# Tuning a minibinder against a Pseudomonadota transcriptional regulator

The target is a transcriptional regulator from Pseudomonadota, possibly just one domain of it.

Target sequence: MLRKLAGSHAANQVARRLVVPPHRQGSQAQFIDEPLPERANGEKLAGLLDWLRANLQTDHSLDALAARMAMSRRNFTRRFRQTTGTTVGAWLVGQRVALAQRLLEDTDLPVDRIAETSGFRTGATLRQQFAQTLKTSPSAYRRAFRGV

Starting binder: MSPAERAANERFLRRPRREYALLAARFLDARERGDLEAQLRLLQEQHDVLTRRGPEYLREAPSPEARRELRRFIRVYLRVVRSQRRRVRRLRAQ

Predicted starting complex, target first:
Amino acid sequence: MLRKLAGSHAANQVARRLVVPPHRQGSQAQFIDEPLPERANGEKLAGLLDWLRANLQTDHSLDALAARMAMSRRNFTRRFRQTTGTTVGAWLVGQRVALAQRLLEDTDLPVDRIAETSGFRTGATLRQQFAQTLKTSPSAYRRAFRGV
Amino acid sequence: MSPAERAANERFLRRPRREYALLAARFLDARERGDLEAQLRLLQEQHDVLTRRGPEYLREAPSPEARRELRRFIRVYLRVVRSQRRRVRRLRAQ
């Protein structure tokens, strides 16, 4: 779209810098089997976040995540908020929107398939959360990203 | 240049491209609904990304090639933003 606004040649040169679809760096399963000392819990939580980024398409219960960290639900929620600044649910939505963004950039998959792949159940839910988070639609974003 | 270096350059350049594309998508939404004030506000945000965030990204460039490509991106899209600001101001004055 910006190509059409600025004249196609100059914008085309920049837009042709296609990025190869990213390989997710957190795709390897890293198991955190046992609780660690209090200092090591910060490192354990960082590992959990990396694992979640690699497993966004899976449902994650608060109880299961807390148990994985060897914490009560209340303590886990508090530590999660201290580290991330937000709740588990809001954090997951943000990460799933970011994955959907990458898929819009790197693939021609329809929005409904991107929703499934990124951990939303339906295209309607993805569109709603994408608009709430990024203030635009998936299709408008795909069009603009490819134009620049 | 090695495939690993090319991949690093592309990962780096994706961030400013993403930031700009998001504002561009919102600008196109505003244009479609005829909202001239939103268009001007979004063009100012695009300008700010290119002039304030651009130099921060330049310091992080992983290679001279990535730095050159980012400078080119900034230069091209500042011209686009300035041109579109003039067009929208003219339409508002009508």

Every structure and outcome here is computed rather than measured, so real binding may differ.

## Candidate 1: L13T and A21D

Q: In the binder's first helix, L13 makes no lasting target contact, while A21 rests against the target's A144 and F145. Do L13T and A21D make the starting design a weaker predicted binder?

A: Yes, much weaker. The model finds no convincing way to dock it. A charged aspartate pressed against a nonpolar patch is the likelier culprit, though neither substitution is tested alone. The starting design remains the running best.

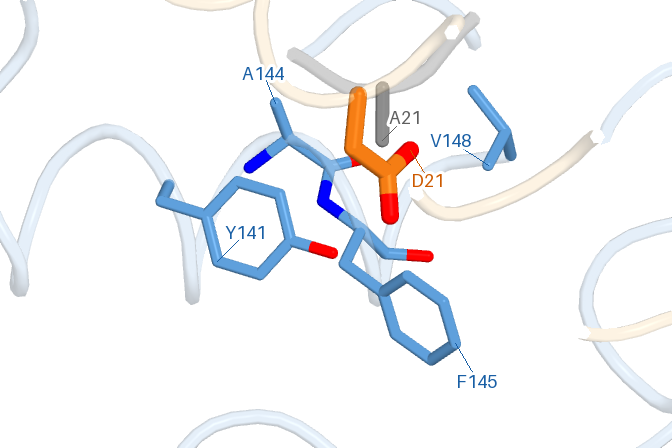
A21D on the earlier pose, with the old side chain in gray, the new one in orange and the target's Y141, A144 and F145 in blue. Only one of the repeated predictions is pictured each time, with dashes for its possible hydrogen bonds; only those that persist from model to model count as bonds in the text.

## Candidate 2: R18I and Y77L

Q: The binder's R18 lies against the target's E105 and forms a salt bridge with it, while Y77, in helix 3, touches the target's V148. Are R18I and Y77L together predicted to be affinity-enhancing, affinity-reducing or neutral?

A: Strongly affinity-reducing, with no reliable complex. Isoleucine cannot pair with glutamate's charge, which may explain the loss, although the shorter leucine could contribute. Neither is kept.

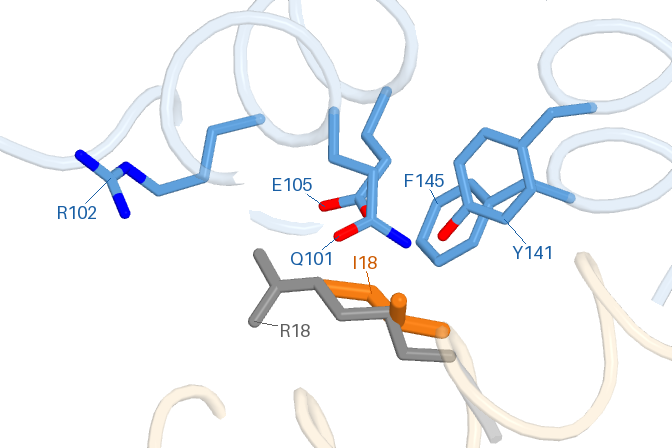
R18I on the earlier pose, near the target's R102, E105 and F145.

## Candidate 3: R14G, L22F, L28M and E65N

Q: The binder's R14 forms salt bridges with the target's E105 and D106 and leans on F145. Its L22 sits against the target's L134 and Y141, while L28 and E65 lack steady partners. With R14G, L22F, L28M and E65N, would the binder be expected to hold on more firmly?

A: No, far less firmly, and its placement becomes uncertain. Glycine removes the charge pairing and can loosen a helix, while phenylalanine may fit poorly in leucine's space. The running best stands.

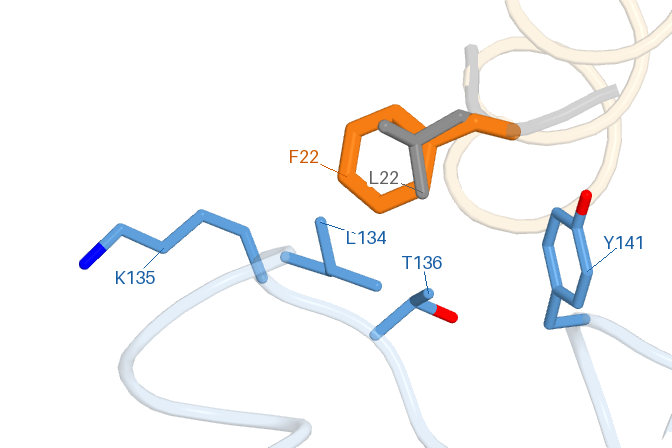
L22F on the earlier pose, beside the target's L134, T136 and Y141.

## Candidate 4: L22G and D29Y

Q: The binder's L22 covers the target's L134 and Y141, and its D29 hydrogen-bonds to the target's T136. Do L22G and D29Y raise, lower or preserve predicted binding?

A: They lower it. G22 only grazes the target's Y141, and Y29 rests on T136 and S137 without the old hydrogen bond. The binder shifts: its A25 gains a backbone hydrogen bond to the target's T136 and contact with Y141, and its L28 reaches the target's A144. Its R26, however, loses a hydrogen bond to the target's L134 backbone. The gains apparently fail to cover the losses, and both substitutions are dropped.

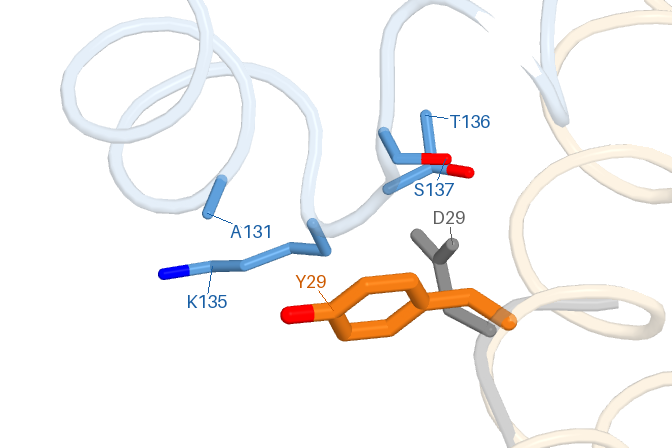
D29Y in the new pose, beside the target's K135, T136 and S137.

## Candidate 5: R17D and D29L

Q: The binder's R17 lies along the target's F145 and V148 and hydrogen-bonds to the F145 backbone. Its D29 bonds to the target's T136. Do R17D and D29L hurt predicted binding?

A: Yes, badly, and no trustworthy arrangement emerges. Aspartate lacks arginine's reach and hydrogen-bond donors, and leucine's side chain cannot bond to threonine. Either could matter, and neither is carried forward.

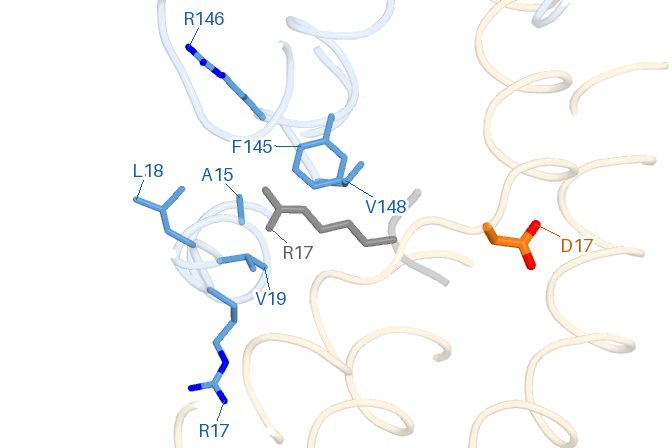
R17D on the earlier pose, near the target's F145, R146 and V148.

## Candidate 6: A21L and E65F

Q: The binder's A21 nestles against the target's A144 and F145, whereas E65, in helix 3, has no regular partner. Do A21L and E65F weaken predicted binding?

A: Yes, severely: the model cannot place this candidate with confidence. Leucine suits a nonpolar patch chemically, so the trouble may be room, since extra bulk could prop the helix away from the target. The running best is unchanged.

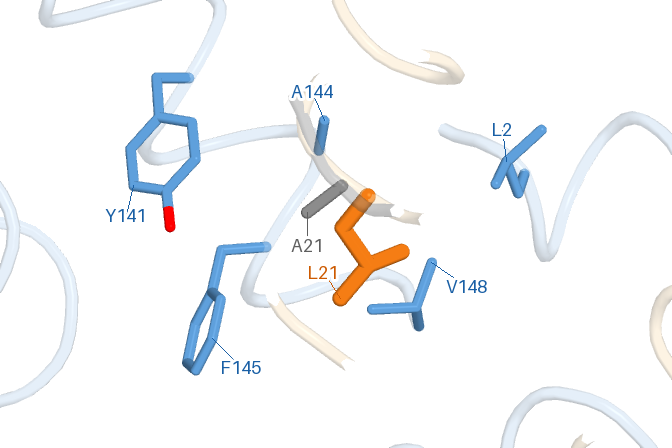
A21L on the earlier pose, facing the target's Y141, A144 and F145.

## Candidate 7: R17V, R18L, L28F and Q84V

Q: The binder's R17 engages the target's F145 and V148, and its R18 pairs with the target's E105. Its L28 and Q84 make no stable contact. Should R17V, R18L, L28F and Q84V together be classed as enhancing, reducing or neutral for predicted affinity?

A: Sharply reducing, with no dependable binding mode. Replacing both arginines with hydrocarbon side chains probably sacrifices polar interactions that position the helix. The set is discarded.

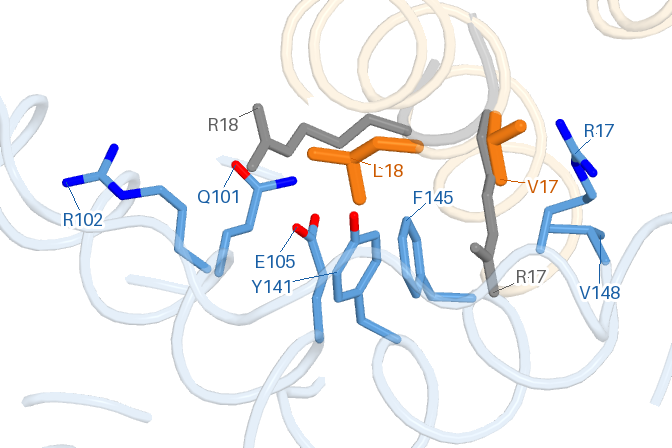
R17V and R18L on the earlier pose, near the target's E105, F145 and V148.

## Candidate 8: R17N and F27M

Q: The binder's R17 stretches across the target's F145 and V148, while F27 has no consistent target contact. Would R17N and F27M give a firmer predicted hold?

A: No, a much looser one. The binder moves, and its N17 touches the target's L18 instead. M27 still has no partner, and the binder's Y20 and Y77 both lose the target's V148. Asparagine may be too short to stand in for arginine. Neither substitution stays.

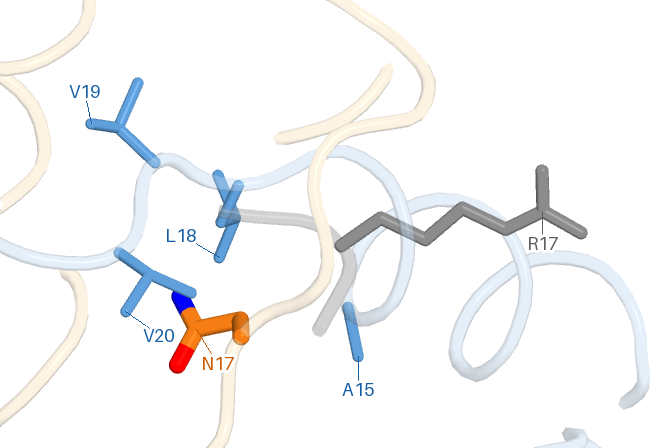
R17N in the new pose, near the target's A15, L18 and V19.

## Candidate 9: A21W, A25F, D29W and Y77M

Q: The binder's A21 meets the target's A144 and F145, A25 meets T136 and A140, D29 bonds to T136, and Y77 touches V148. Do A21W, A25F, D29W and Y77M raise, lower or preserve predicted binding?

A: They lower it greatly, leaving no credible docked structure. Large rings along the closely fitting face of helix 1 probably keep it from seating. The starting design is still the running best.

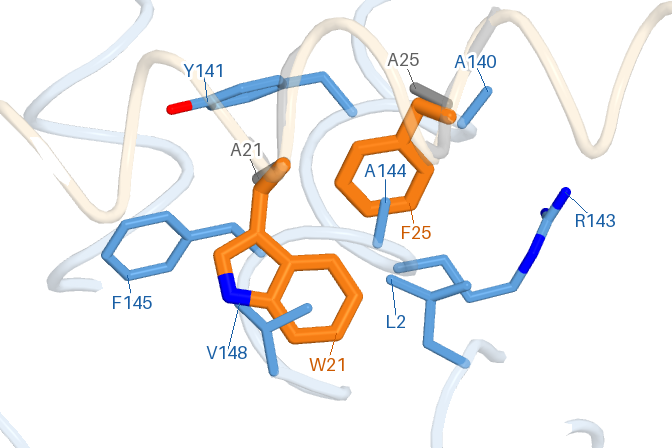
A21W and A25F on the earlier pose, against the target's A140, Y141, A144 and F145.

## Candidate 10: L13F and A25G

Q: The binder's L13 has no steady partner, and its A25 sits against the target's T136 and A140. Do L13F and A25G hurt predicted binding?

A: No, they help, and this becomes the running best. F13 stays out of contact, but G25 makes a backbone hydrogen bond to the target's T136. As the binder shifts, its R26 backbone also bonds to T136, its R18 reaches the target's F145, and its A21 reaches Y141. The binder's Y20 and Y77 slip off the target's V148.

Removing alanine's methyl group plausibly lets the helix settle closer to the target's loop, although a contribution from L13F cannot be excluded.

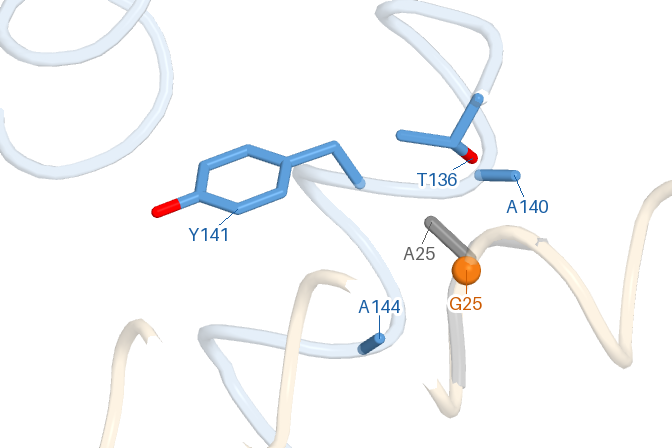
A25G in the new pose, beside the target's T136, A140 and Y141.

## Candidate 11: F13M, F73M, Y77Q and L91A

Q: In the running best, F13, F73 and L91 have no lasting target contacts, and Y77 only brushes the target's A6 and G147. Do F13M, F73M, Y77Q and L91A make it a weaker predicted binder?

A: No, a stronger one, and all four carry into the new running best. Q77 hydrogen-bonds to the backbone of the target's G147, and both Q77 and M73 touch the target's V148. With another shift, the binder's R17 and Y20 regain V148, while M13 and A91 have no steady partners.

Flexible side chains may fit around the target's tail better than rigid rings, with glutamine adding a polar anchor. No single substitution can claim the gain.

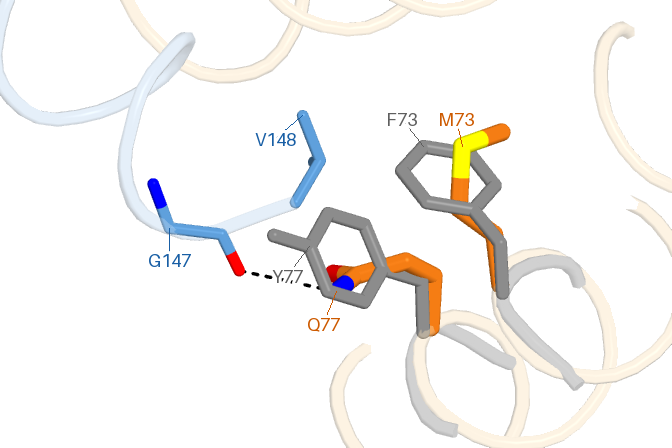
F73M and Y77Q in the new pose, around the target's G147 and V148.

## Candidate 12: R18H, A21L, L28Y and D29H

Q: The binder's R18 now engages the target's E105 and F145, and its A21 fits against Y141, A144 and F145. Its L28 rests on the target's A140 and R143, and its D29 hydrogen-bonds to T136 and S137. Are R18H, A21L, L28Y and D29H predicted to be affinity-enhancing, affinity-reducing or neutral?

A: Heavily affinity-reducing, and the docking is unresolved. Histidine, short and mostly uncharged, is probably a poor partner for E105, and leucine may again crowd position 21. None is retained.

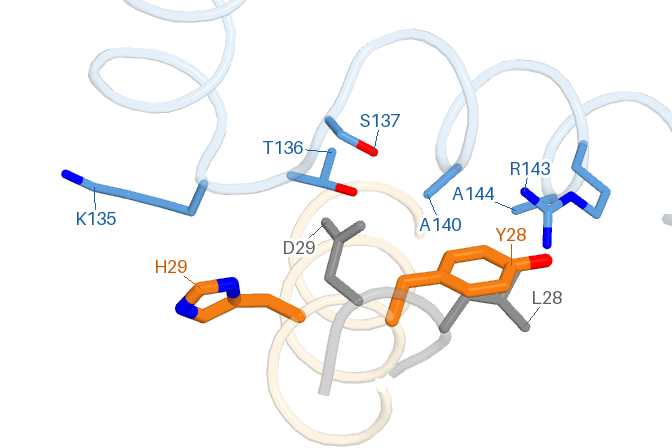
L28Y and D29H on the earlier pose, near the target's T136, S137, A140 and R143.

## Candidate 13: A21G, G25S, R26Y and D29Q

Q: The binder's A21 sits on the target's nonpolar patch, while G25, R26 and D29 hydrogen-bond to the target's loop from L134 to S137. Would A21G, G25S, R26Y and D29Q be expected to tighten the hold?

A: No, they loosen it drastically, with no clear bound position. The loop's hydrogen bonds may be disrupted, and glycine gives up alanine's packing, so smaller is not necessarily better at position 21. The running best holds.

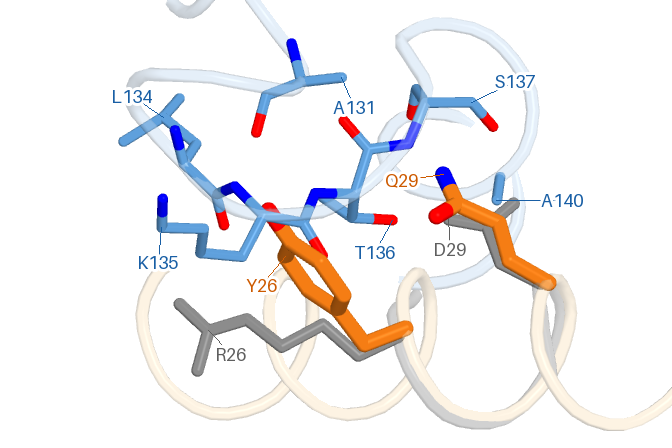
R26Y and D29Q on the earlier pose, along the target's L134, K135, T136 and S137.

## Candidate 14: R17H and R26I

Q: The binder's R17 lies on the target's F145 and V148. Its R26 rests on the target's K135 and T136, bonding to the L134 backbone and, through its own backbone, to T136. Do R17H and R26I raise, lower or preserve predicted binding?

A: They lower it steeply. H17 keeps the same neighbors, and I26 still touches K135 and T136 but loses the hydrogen bonds. The binder shifts, pulling its L28 off the target's R143 and its Q77 off V148. Packing alone seems insufficient at this loop, though H17 may share the blame. Both are dropped.

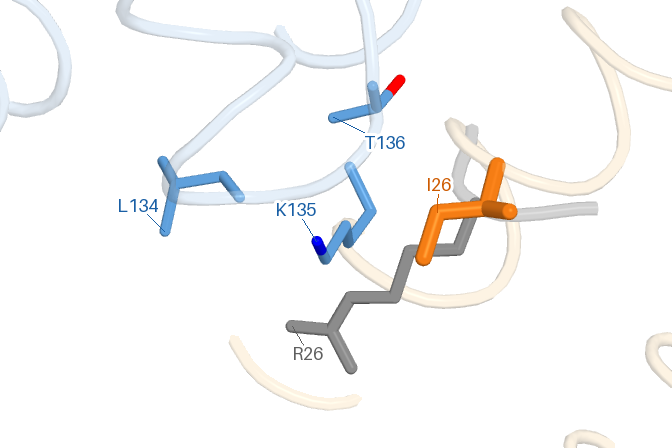
R26I beside the target's L134, K135 and T136.

## Candidate 15: Y20D and A21V

Q: The binder's Y20 touches the target's V148, and its A21 meets the target's Y141, A144 and F145. Do Y20D and A21V hurt predicted binding?

A: Yes, greatly, and the model settles on no convincing complex. Branched valine may not fit alanine's niche, and aspartate puts a charge where a ring met a nonpolar side chain. The running best stays.

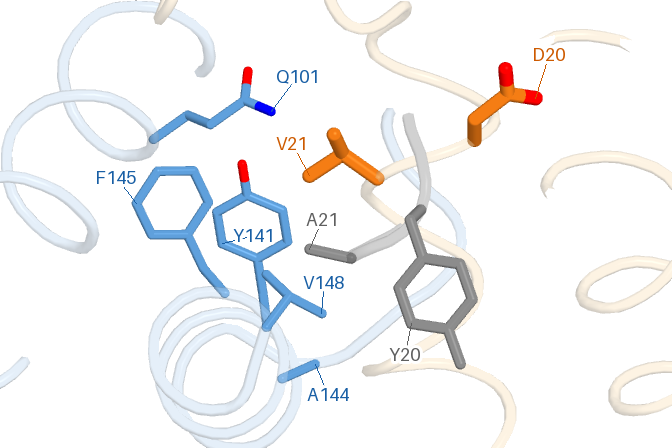
Y20D and A21V on the earlier pose, near the target's Y141, A144, F145 and V148.

## Candidate 16: R14V and A24G

Q: The binder's R14 forms salt bridges with the target's E105 and D106, and its A24 just skims the target's A144. Do R14V and A24G make it a weaker predicted binder?

A: Yes, far weaker. The binder docks differently, and neither V14 nor G24 keeps a steady contact. Losing the charge pairing is the likelier cause, though glycine may also destabilize the helix. Neither is kept.

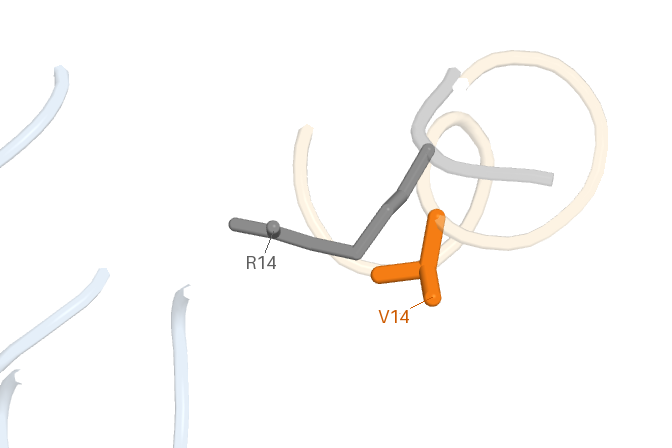
R14V in the new pose, with no target residue close enough to draw.

## What this target wants

The best design overall is candidate 11, which differs from the start by L13M, A25G, F73M, Y77Q and L91A. Its interface is confidently modelled.

Final binder: MSPAERAANERFMRRPRREYALLAGRFLDARERGDLEAQLRLLQEQHDVLTRRGPEYLREAPSPEARRELRRMIRVQLRVVRSQRRRVRRARAQ

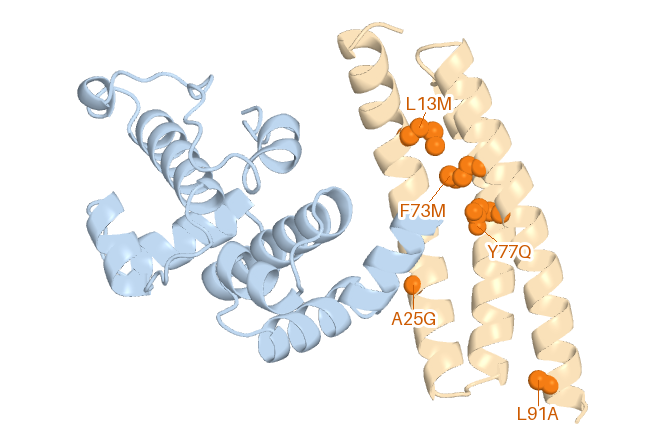
The final complex, with the target in pale blue, the binder in pale orange and the side chains changed from the start as orange spheres.

Because substitutions always came in groups, each position's preferences are inferences. Binder helix 1 carries most of the interface. At one end, the predictions favor arginines at 14 and 18 for the target's acidic E105 and D106, and at 17 to lie along F145 and V148. In the middle, they favor alanine at 21 against the target's Y141, A144 and F145, and leucine at 22 against L134 and Y141.

The target's loop from L134 to S137 appears to want a close approach and hydrogen bonds, supplied by the binder's G25, R26 and D29, with its L28 resting nearby on the target's A140 and R143. At the target's tail, the predictions favor the binder's Y20, M73 and Q77 around V148, with the glutamine bonding to the G147 backbone.

The predictions weigh against removing these arginines, replacing A21 with anything larger, smaller or charged, adding bulk at 25, and trading the hydrogen bonds at 26 and 29 for packing alone.